Side-chain substitutions in a minibinder against a DUF3846 domain-containing protein

This site on the DUF3846 domain-containing protein mixes nonpolar side chains, an exposed strand and loops rich in polar and charged groups. The chemical problem is to cover the greasy surface while supplying partners for the polar groups that lose their water in the process.

Target sequence: MKIKAFLIDVIGGNSRVVEIENKLEDYYRELHCELIDIQSRKVGKKVFDIICDDEGLMKEDNKISAIDNLGAPMFVGNLLVVNCKDGVETGLEDDEIEYVRERVQKLCTRNFPEGYEMLTQVEYC

Starting binder, 81 residues: KLFPSIESAIELVKSVLALYKERAGDERSVEFLFKTSSEEDLEDLKEVAKELDGDPDIKASLEYEKDNKGDYNIKLYAELK

Co-folded model of the target and the binder:
């Protein structure tokens, strides 16, 4: 059964909704990894689950994909944002997609001139 | 709103600059891209740029243009001197 997730795609540079099956193979494909981690976080005032590369910090890249309100890095690499209901990852509703999209910030740097998007207002629960 | 306050936006820019300098070696600049129809948001970002440019260690500027839909496309540039 497919669910709607919000992909922070620091490789392709654009954030978007993706429809994935709640299966490891789909997570691996979107995150470009072979081991995932799932962390609950506040995004703004709402709680979501964020699926990320469990080994992302050991890889080269310097593309930060999520930051808090003070600019502190929370995640690196591609992220999948999903809902969490009763400890279970579920698909995002349309209003939740828009809520997350509103907290995505585009930037570019000298080393990444085409730019990418990062998730902002990410805080520990 | 694009950010909780002018102060939080200033601190975000400074933190991102410091972070990328630390992680990317000689990365010394960032450009944030905003889109808003709000005149208040535009004026707030002008103040953010002004306050950042007032920091002796930072050069900052703002460029913007209004598109056909009435949205401002805003570039906030910041660089470590």
């Amino acid at each position: 059964m497919k669910i709607k997730a919000f992909l922070i795609d620091v490789i392709g540079g654009n954030s978007r909704v993706v429809e994935i099956e709640n299966k490891l193979e789909d997570y691996y494909r979107e995150l470009h990894c072979e081991l995932i981690d799932i962390q609950s976080r506040k995004v703004g005032k709402k709680v979501f689950d964020i699926i990320c590369d469990d080994e992302g910090l050991m890889k080269e890249d310097n593309k930060i994909s999520a930051i808090d309100n003070l600019g502190a890095p929370m995640f690196v690499g591609n992220l999948l944002v999903v809902n969490c209901k009763d400890g279970v990852e579920t698909g995002l509703e349309d209003d939740e997609i828009e809520y997350v999209r509103e907290r995505v910030q585009k930037l570019c740097t000298r080393n990444f001139p085409e730019g990418y998007e990062m998730l902002t207002q990410v805080e520990y629960c | 709103k694009l950010f909780p306050s002018i102060e939080s936006a200033i601190e975000l820019v400074k933190s991102v600059l410091a972070l990328y300098k630390e992680r990317a070696g000689d990365e010394r600049s960032v450009e944030f891209l905003f889109k808003t129809s709000s005149e208040e948001d535009l004026e707030d970002l002008k103040e953010v740029a002004k306050e950042l440019d007032g920091d002796p260690d930072i050069k900052a500027s703002l460029e913007y243009e209004k598109d056909n839909k009435g949205d401002y496309n805003i570039k906030l540039y910041a660089e470590l001197k």

All structures and effects on binding here are computational predictions, not measurements.

In the starting model, the binder's first helix lies against target I64, I67 and P73, the following loop meets target T109 through N111, and the first strand pairs with target K106 and C108. Each candidate is made from, and compared with, the parent sequence, meaning the best design so far.

The first candidate carries E27->Y, and its predicted affinity is compromised. In the parent sequence, this binder loop glutamate hydrogen bonds to target T109 and N111 and to the backbone of R110 and N111. The tyrosine variant cannot be placed reliably on the target, so loss of those bonds is a plausible cause but only an inference. E27 stays.

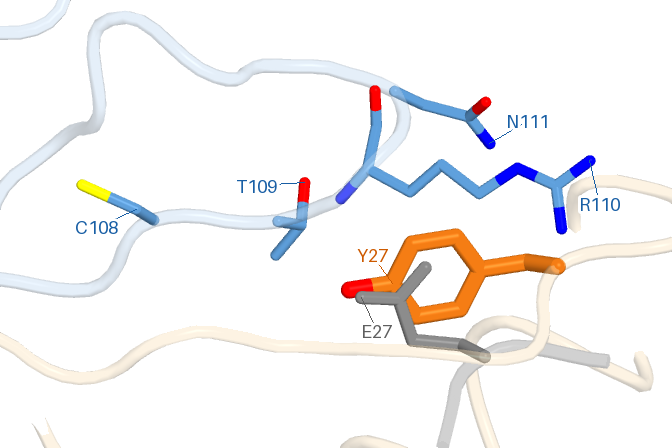
E27->Y beside target C108, T109, R110 and N111, with the old side chain gray, the new one orange and target residues blue. Only one of the repeated predictions is pictured each time, with dashes for its possible hydrogen bonds; the text goes by what most predictions agree on, which may be fewer bonds.

With S8->F, predicted binding appears unaffected. The serine, on the binder's first helix, only grazes target N69, whereas phenylalanine rests against N69 and Q121. Meanwhile, binder Y20 loses its hydrogen bonds to target Y116 and the I64 backbone. The gain and the loss may cancel, and the substitution is not kept.

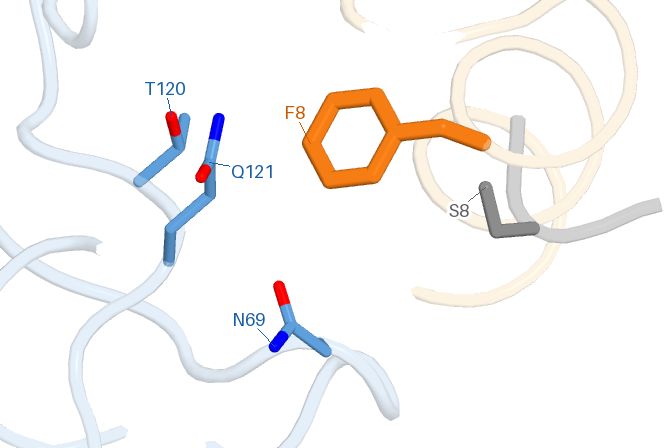
S8->F with target N69, T120 and Q121.

The modelled effect of L19->F on binding is strongly positive. Leucine at this helix position touches target I64 and P73, while phenylalanine keeps I64 and reaches V76 in place of P73. Elsewhere on the helix, binder L12 gains contact with target M118, and binder V16 with target I64. The larger ring probably fills this nonpolar patch better and helps seat the whole helix. This candidate becomes the parent sequence.

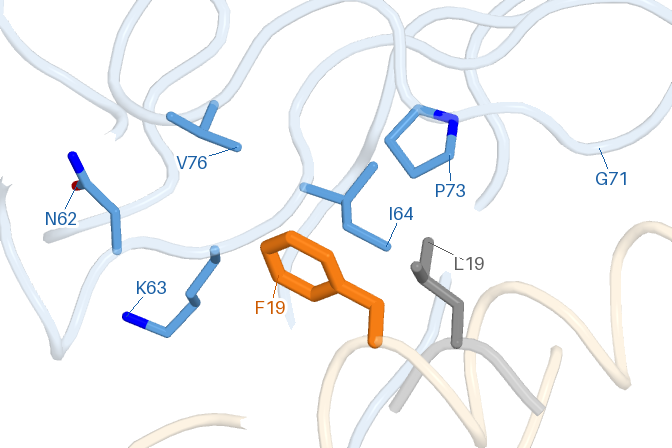
L19->F among target residues including I64, P73 and V76.

For A24->N, expected affinity shows no real departure from the parent sequence. The binder loop alanine lies against target E60, and asparagine trades that for a glancing contact with N111. Binder R23 gains a hydrogen bond to the target K59 backbone and binder F32 meets target M118, but binder E27 loses a bond to target N111. The exchange seems to come out even, so A24 stays.

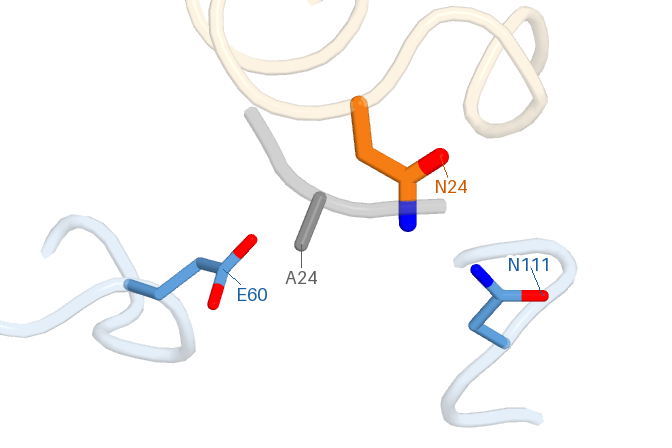
A24->N with target E60 and N111.

Predicted affinity for E31->L is essentially unaltered. This binder strand residue pairs with target C108 through a main-chain hydrogen bond, which leucine makes just as glutamate does. The bond from binder R23 to target K59 appears again without evident benefit. E31 is retained.

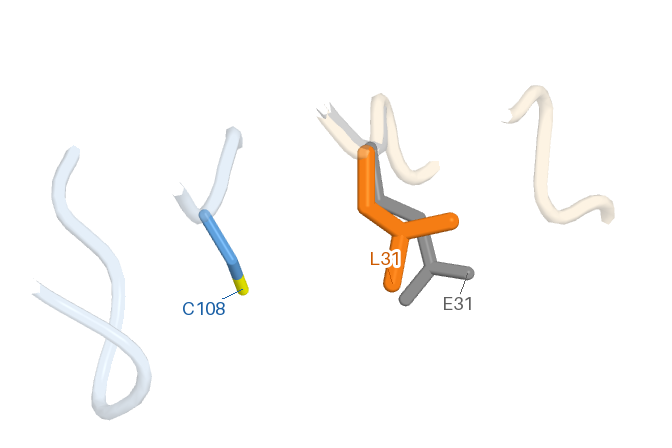
E31->L next to target C108.

With E27->Y, now in the F19 background, computed binding appears greatly diminished. Tyrosine still lies against target T109 and N111, but the glutamate's hydrogen bonds to those residues and to the R110 and N111 backbone are gone. This suggests that covering the target loop is no replacement for satisfying its polar groups. Binder R23 again bonds to target K59 without rescuing the candidate, which is dropped.

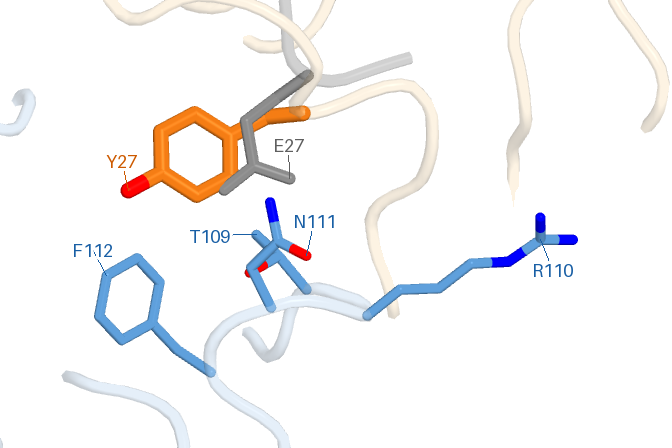
E27->Y with target T109, R110, N111 and F112.

The predicted effect of K1->R is neutral. Neither side chain makes lasting contact with the target from the binder's N terminus, and the charge is conserved. The only gain is the recurring bond between binder R23 and target K59. The parent sequence keeps K1.

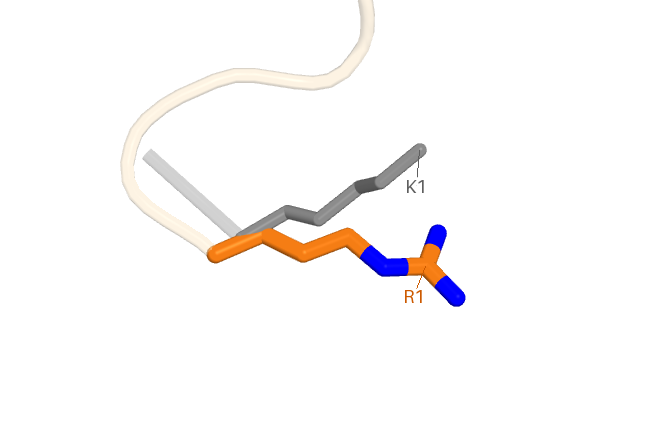
K1->R, with no target residue near enough to draw.

L33->I leaves modelled affinity level with the parent sequence. Both residues use their backbone to hydrogen bond with target Q105 and K106, and both lean on K106. Isoleucine, a branched residue well suited to strands, also touches target L107, and binder R23 again reaches target K59. The unchanged strand pairing seems to matter more than these additions. L33 stays.

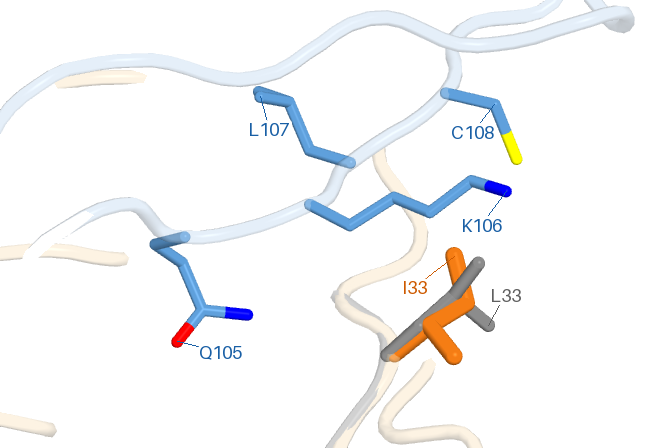
L33->I along target Q105, K106, L107 and C108.

For E27->D, predicted affinity is improved. Aspartate keeps the hydrogen bonds to target T109 and the backbone of R110 and N111, while giving up the bond to the N111 side chain and the packing against T109. The contacts alone do not explain the gain. One possibility is that the shorter, less flexible side chain presents its carboxylate to the backbone amides at a lower cost in ordering. D27 joins F19 in the parent sequence.

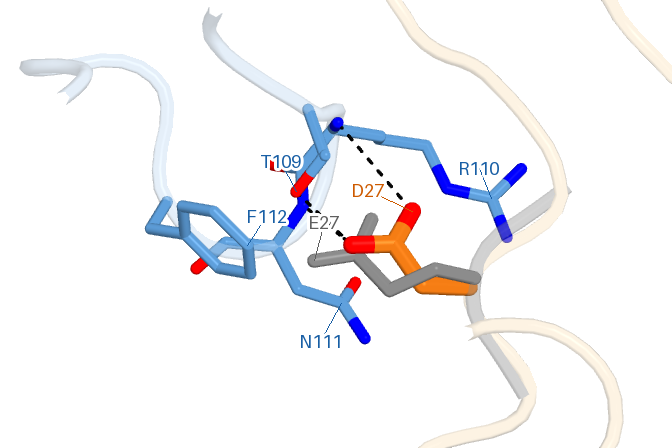
E27->D with target T109, R110, N111 and F112.

In the presence of F19->Y, modelled binding appears unchanged. The ring still sits on target I64 and V76, and the added hydroxyl bonds to the target N62 backbone. That bond may only repay the cost of taking the hydroxyl out of water. F19 is retained.

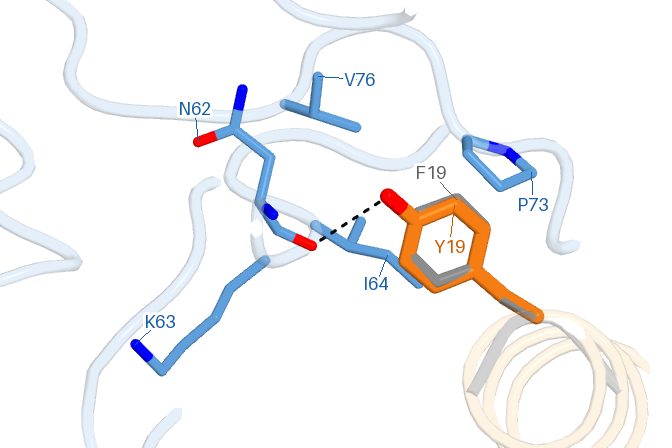
F19->Y among target residues including N62, I64 and V76.

The computed effect of D27->K on binding is strongly negative. No dependable bound arrangement emerges for this candidate, so its contacts are unknown. Lysine's side chain cannot accept the hydrogen bonds that aspartate takes from the target loop, and it would bring positive charge near target R110. Either could contribute, and D27 stays.

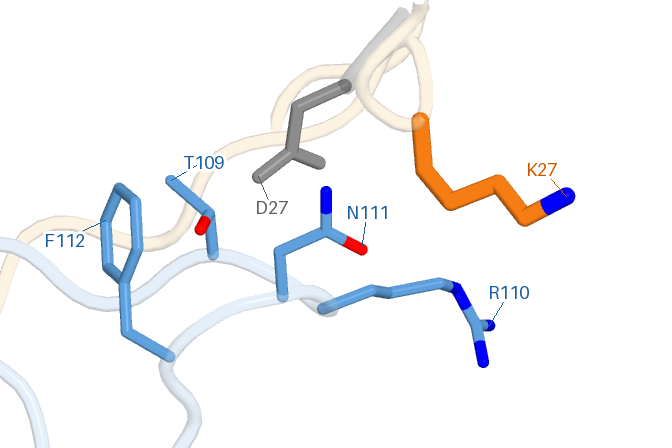
D27->K with target T109, R110, N111 and F112.

L12->M gives a predicted improvement in affinity over the parent sequence. Methionine contacts the same target residues as leucine, I67 and M118. Nearby on the helix, binder S8 now meets target L70, and binder S15 shifts its packing from target G71 to P73. The flexible, unbranched side chain may let the helix settle more comfortably on this surface. M12 is carried forward with F19 and D27.

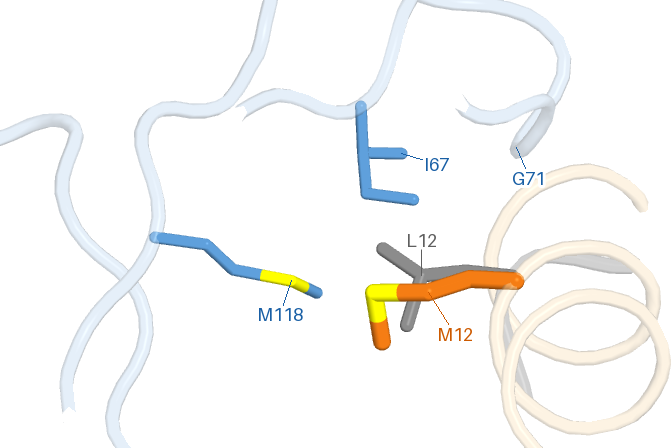
L12->M with target I67, G71 and M118.

Expected affinity for F19->P is compromised. Proline holds no persistent contact where the ring covered target I64 and V76, and it lacks the amide hydrogen that a regular helix needs. Binder S15, V16 and Y20 lose their packing against target P73, I64 and K63, respectively. Binder M12 picks up target Q105 and binder V16 picks up target L107 and M118, suggesting a shifted helix that does not make up for the missing ring. The candidate is set aside.

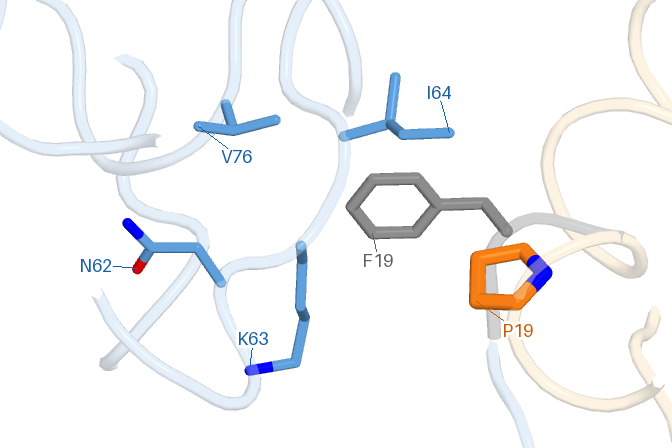
F19->P with target N62, K63, I64 and V76.

With L33->Y, predicted binding appears unaffected. The backbone bonds to target Q105 and K106 persist, and the ring extends its contact beyond K106 to L107 and C108. As with isoleucine, more side-chain contact here brings no evident return, so L33 stays.

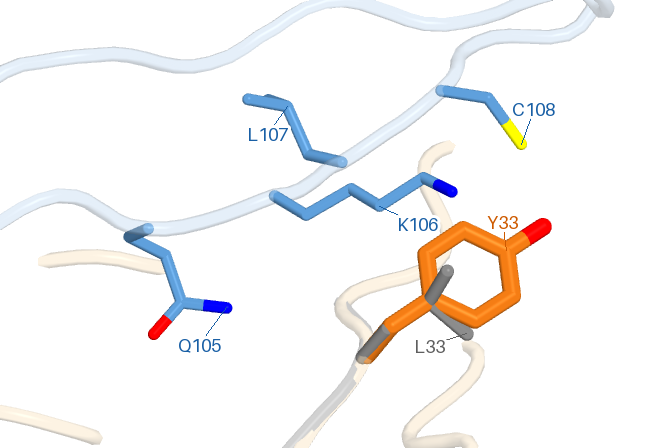
L33->Y along target Q105, K106, L107 and C108.

The modelled effect of D27->P is sharply negative. Proline touches target T109 and R110 and makes a backbone hydrogen bond to R110, but the carboxylate's bonds disappear. Binder D26 also loses its backbone bond to target R110, and binder V30 comes away from target T109. Both the missing acid and the constrained backbone may unsettle the loop. The parent sequence is unchanged.

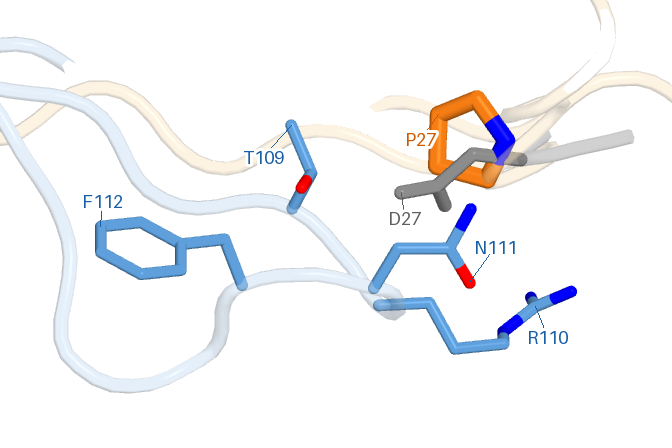
D27->P with target T109, R110, N111 and F112.

For E31->Y, computed affinity stays about level with the parent sequence. The main-chain bond to target C108 survives and the ring adds no contact of its own. Binder M12 and V16 gain contact with target Q105 and M118, respectively, to no clear effect. Position 31 again seems to work through its backbone, and E31 stays.

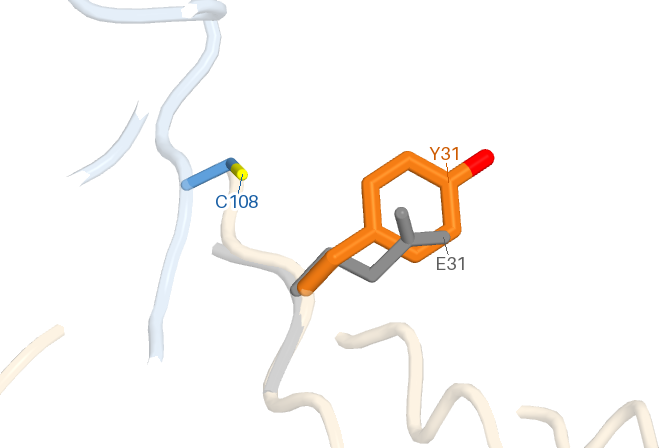
E31->Y next to target C108.

Predicted affinity for D27->G is severely compromised. Glycine keeps none of aspartate's hold on target T109, R110 and N111. Binder G25 and D26 lose their backbone bonds to target N111 and R110, although D26 now rests against R110, and binder V30 loses target T109. The aspartate therefore seems to organize its neighbours as well as making its own bonds. D27 is retained.

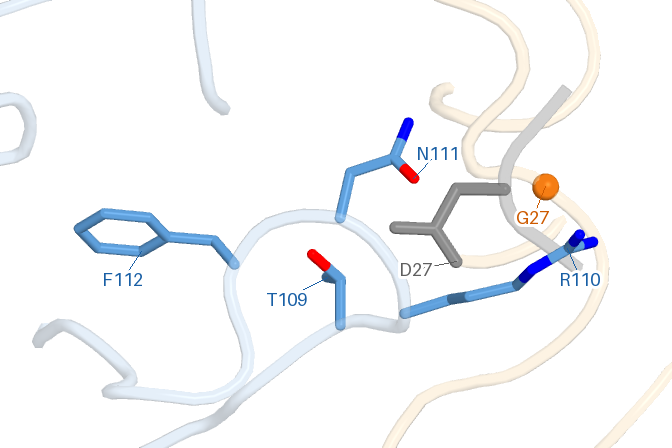
D27->G with target T109, R110, N111 and F112.

The best design overall combines L12->M, L19->F and E27->D. Its interface is modelled with confidence, and it is predicted to bind far better than the starting binder.

Final sequence: KLFPSIESAIEMVKSVLAFYKERAGDDRSVEFLFKTSSEEDLEDLKEVAKELDGDPDIKASLEYEKDNKGDYNIKLYAELK

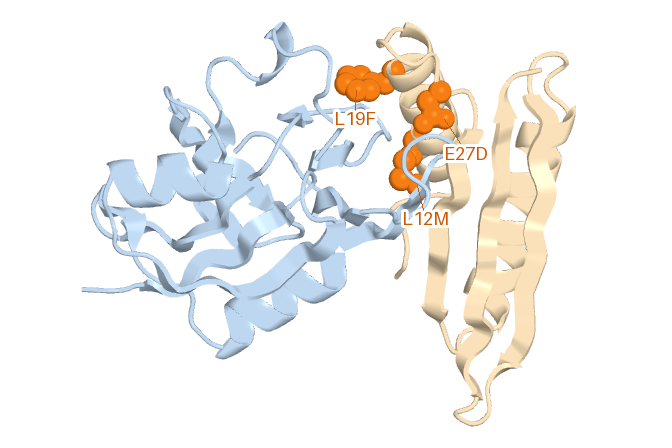
The final complex, with the target pale blue, the binder pale orange and the substituted side chains M12, F19 and D27 as orange spheres.

Against this target, the predictions favor an acid at binder position 27, with aspartate ahead of glutamate, to accept hydrogen bonds from target T109 and the backbone of R110 and N111. On the helix, they favor an aromatic ring at position 19 over target I64 and V76, with phenylalanine and tyrosine about equal, and methionine over leucine at position 12 against target I67 and M118. Binder Y20 adds hydrogen bonds to target Y116 and the I64 backbone, though no alternative to it is tested.

The binder strand from V30 to F34 runs along target Q105 to T109. At binder positions 31 and 33, every side chain tried preserves the backbone pairing and fares about the same, and the substitutions at 1, 8 and 24 likewise offer no predicted gain. The choices the predictions disfavor are proline at helix position 19 and, most of all, replacing the carboxylate at position 27 with tyrosine, lysine, proline or glycine.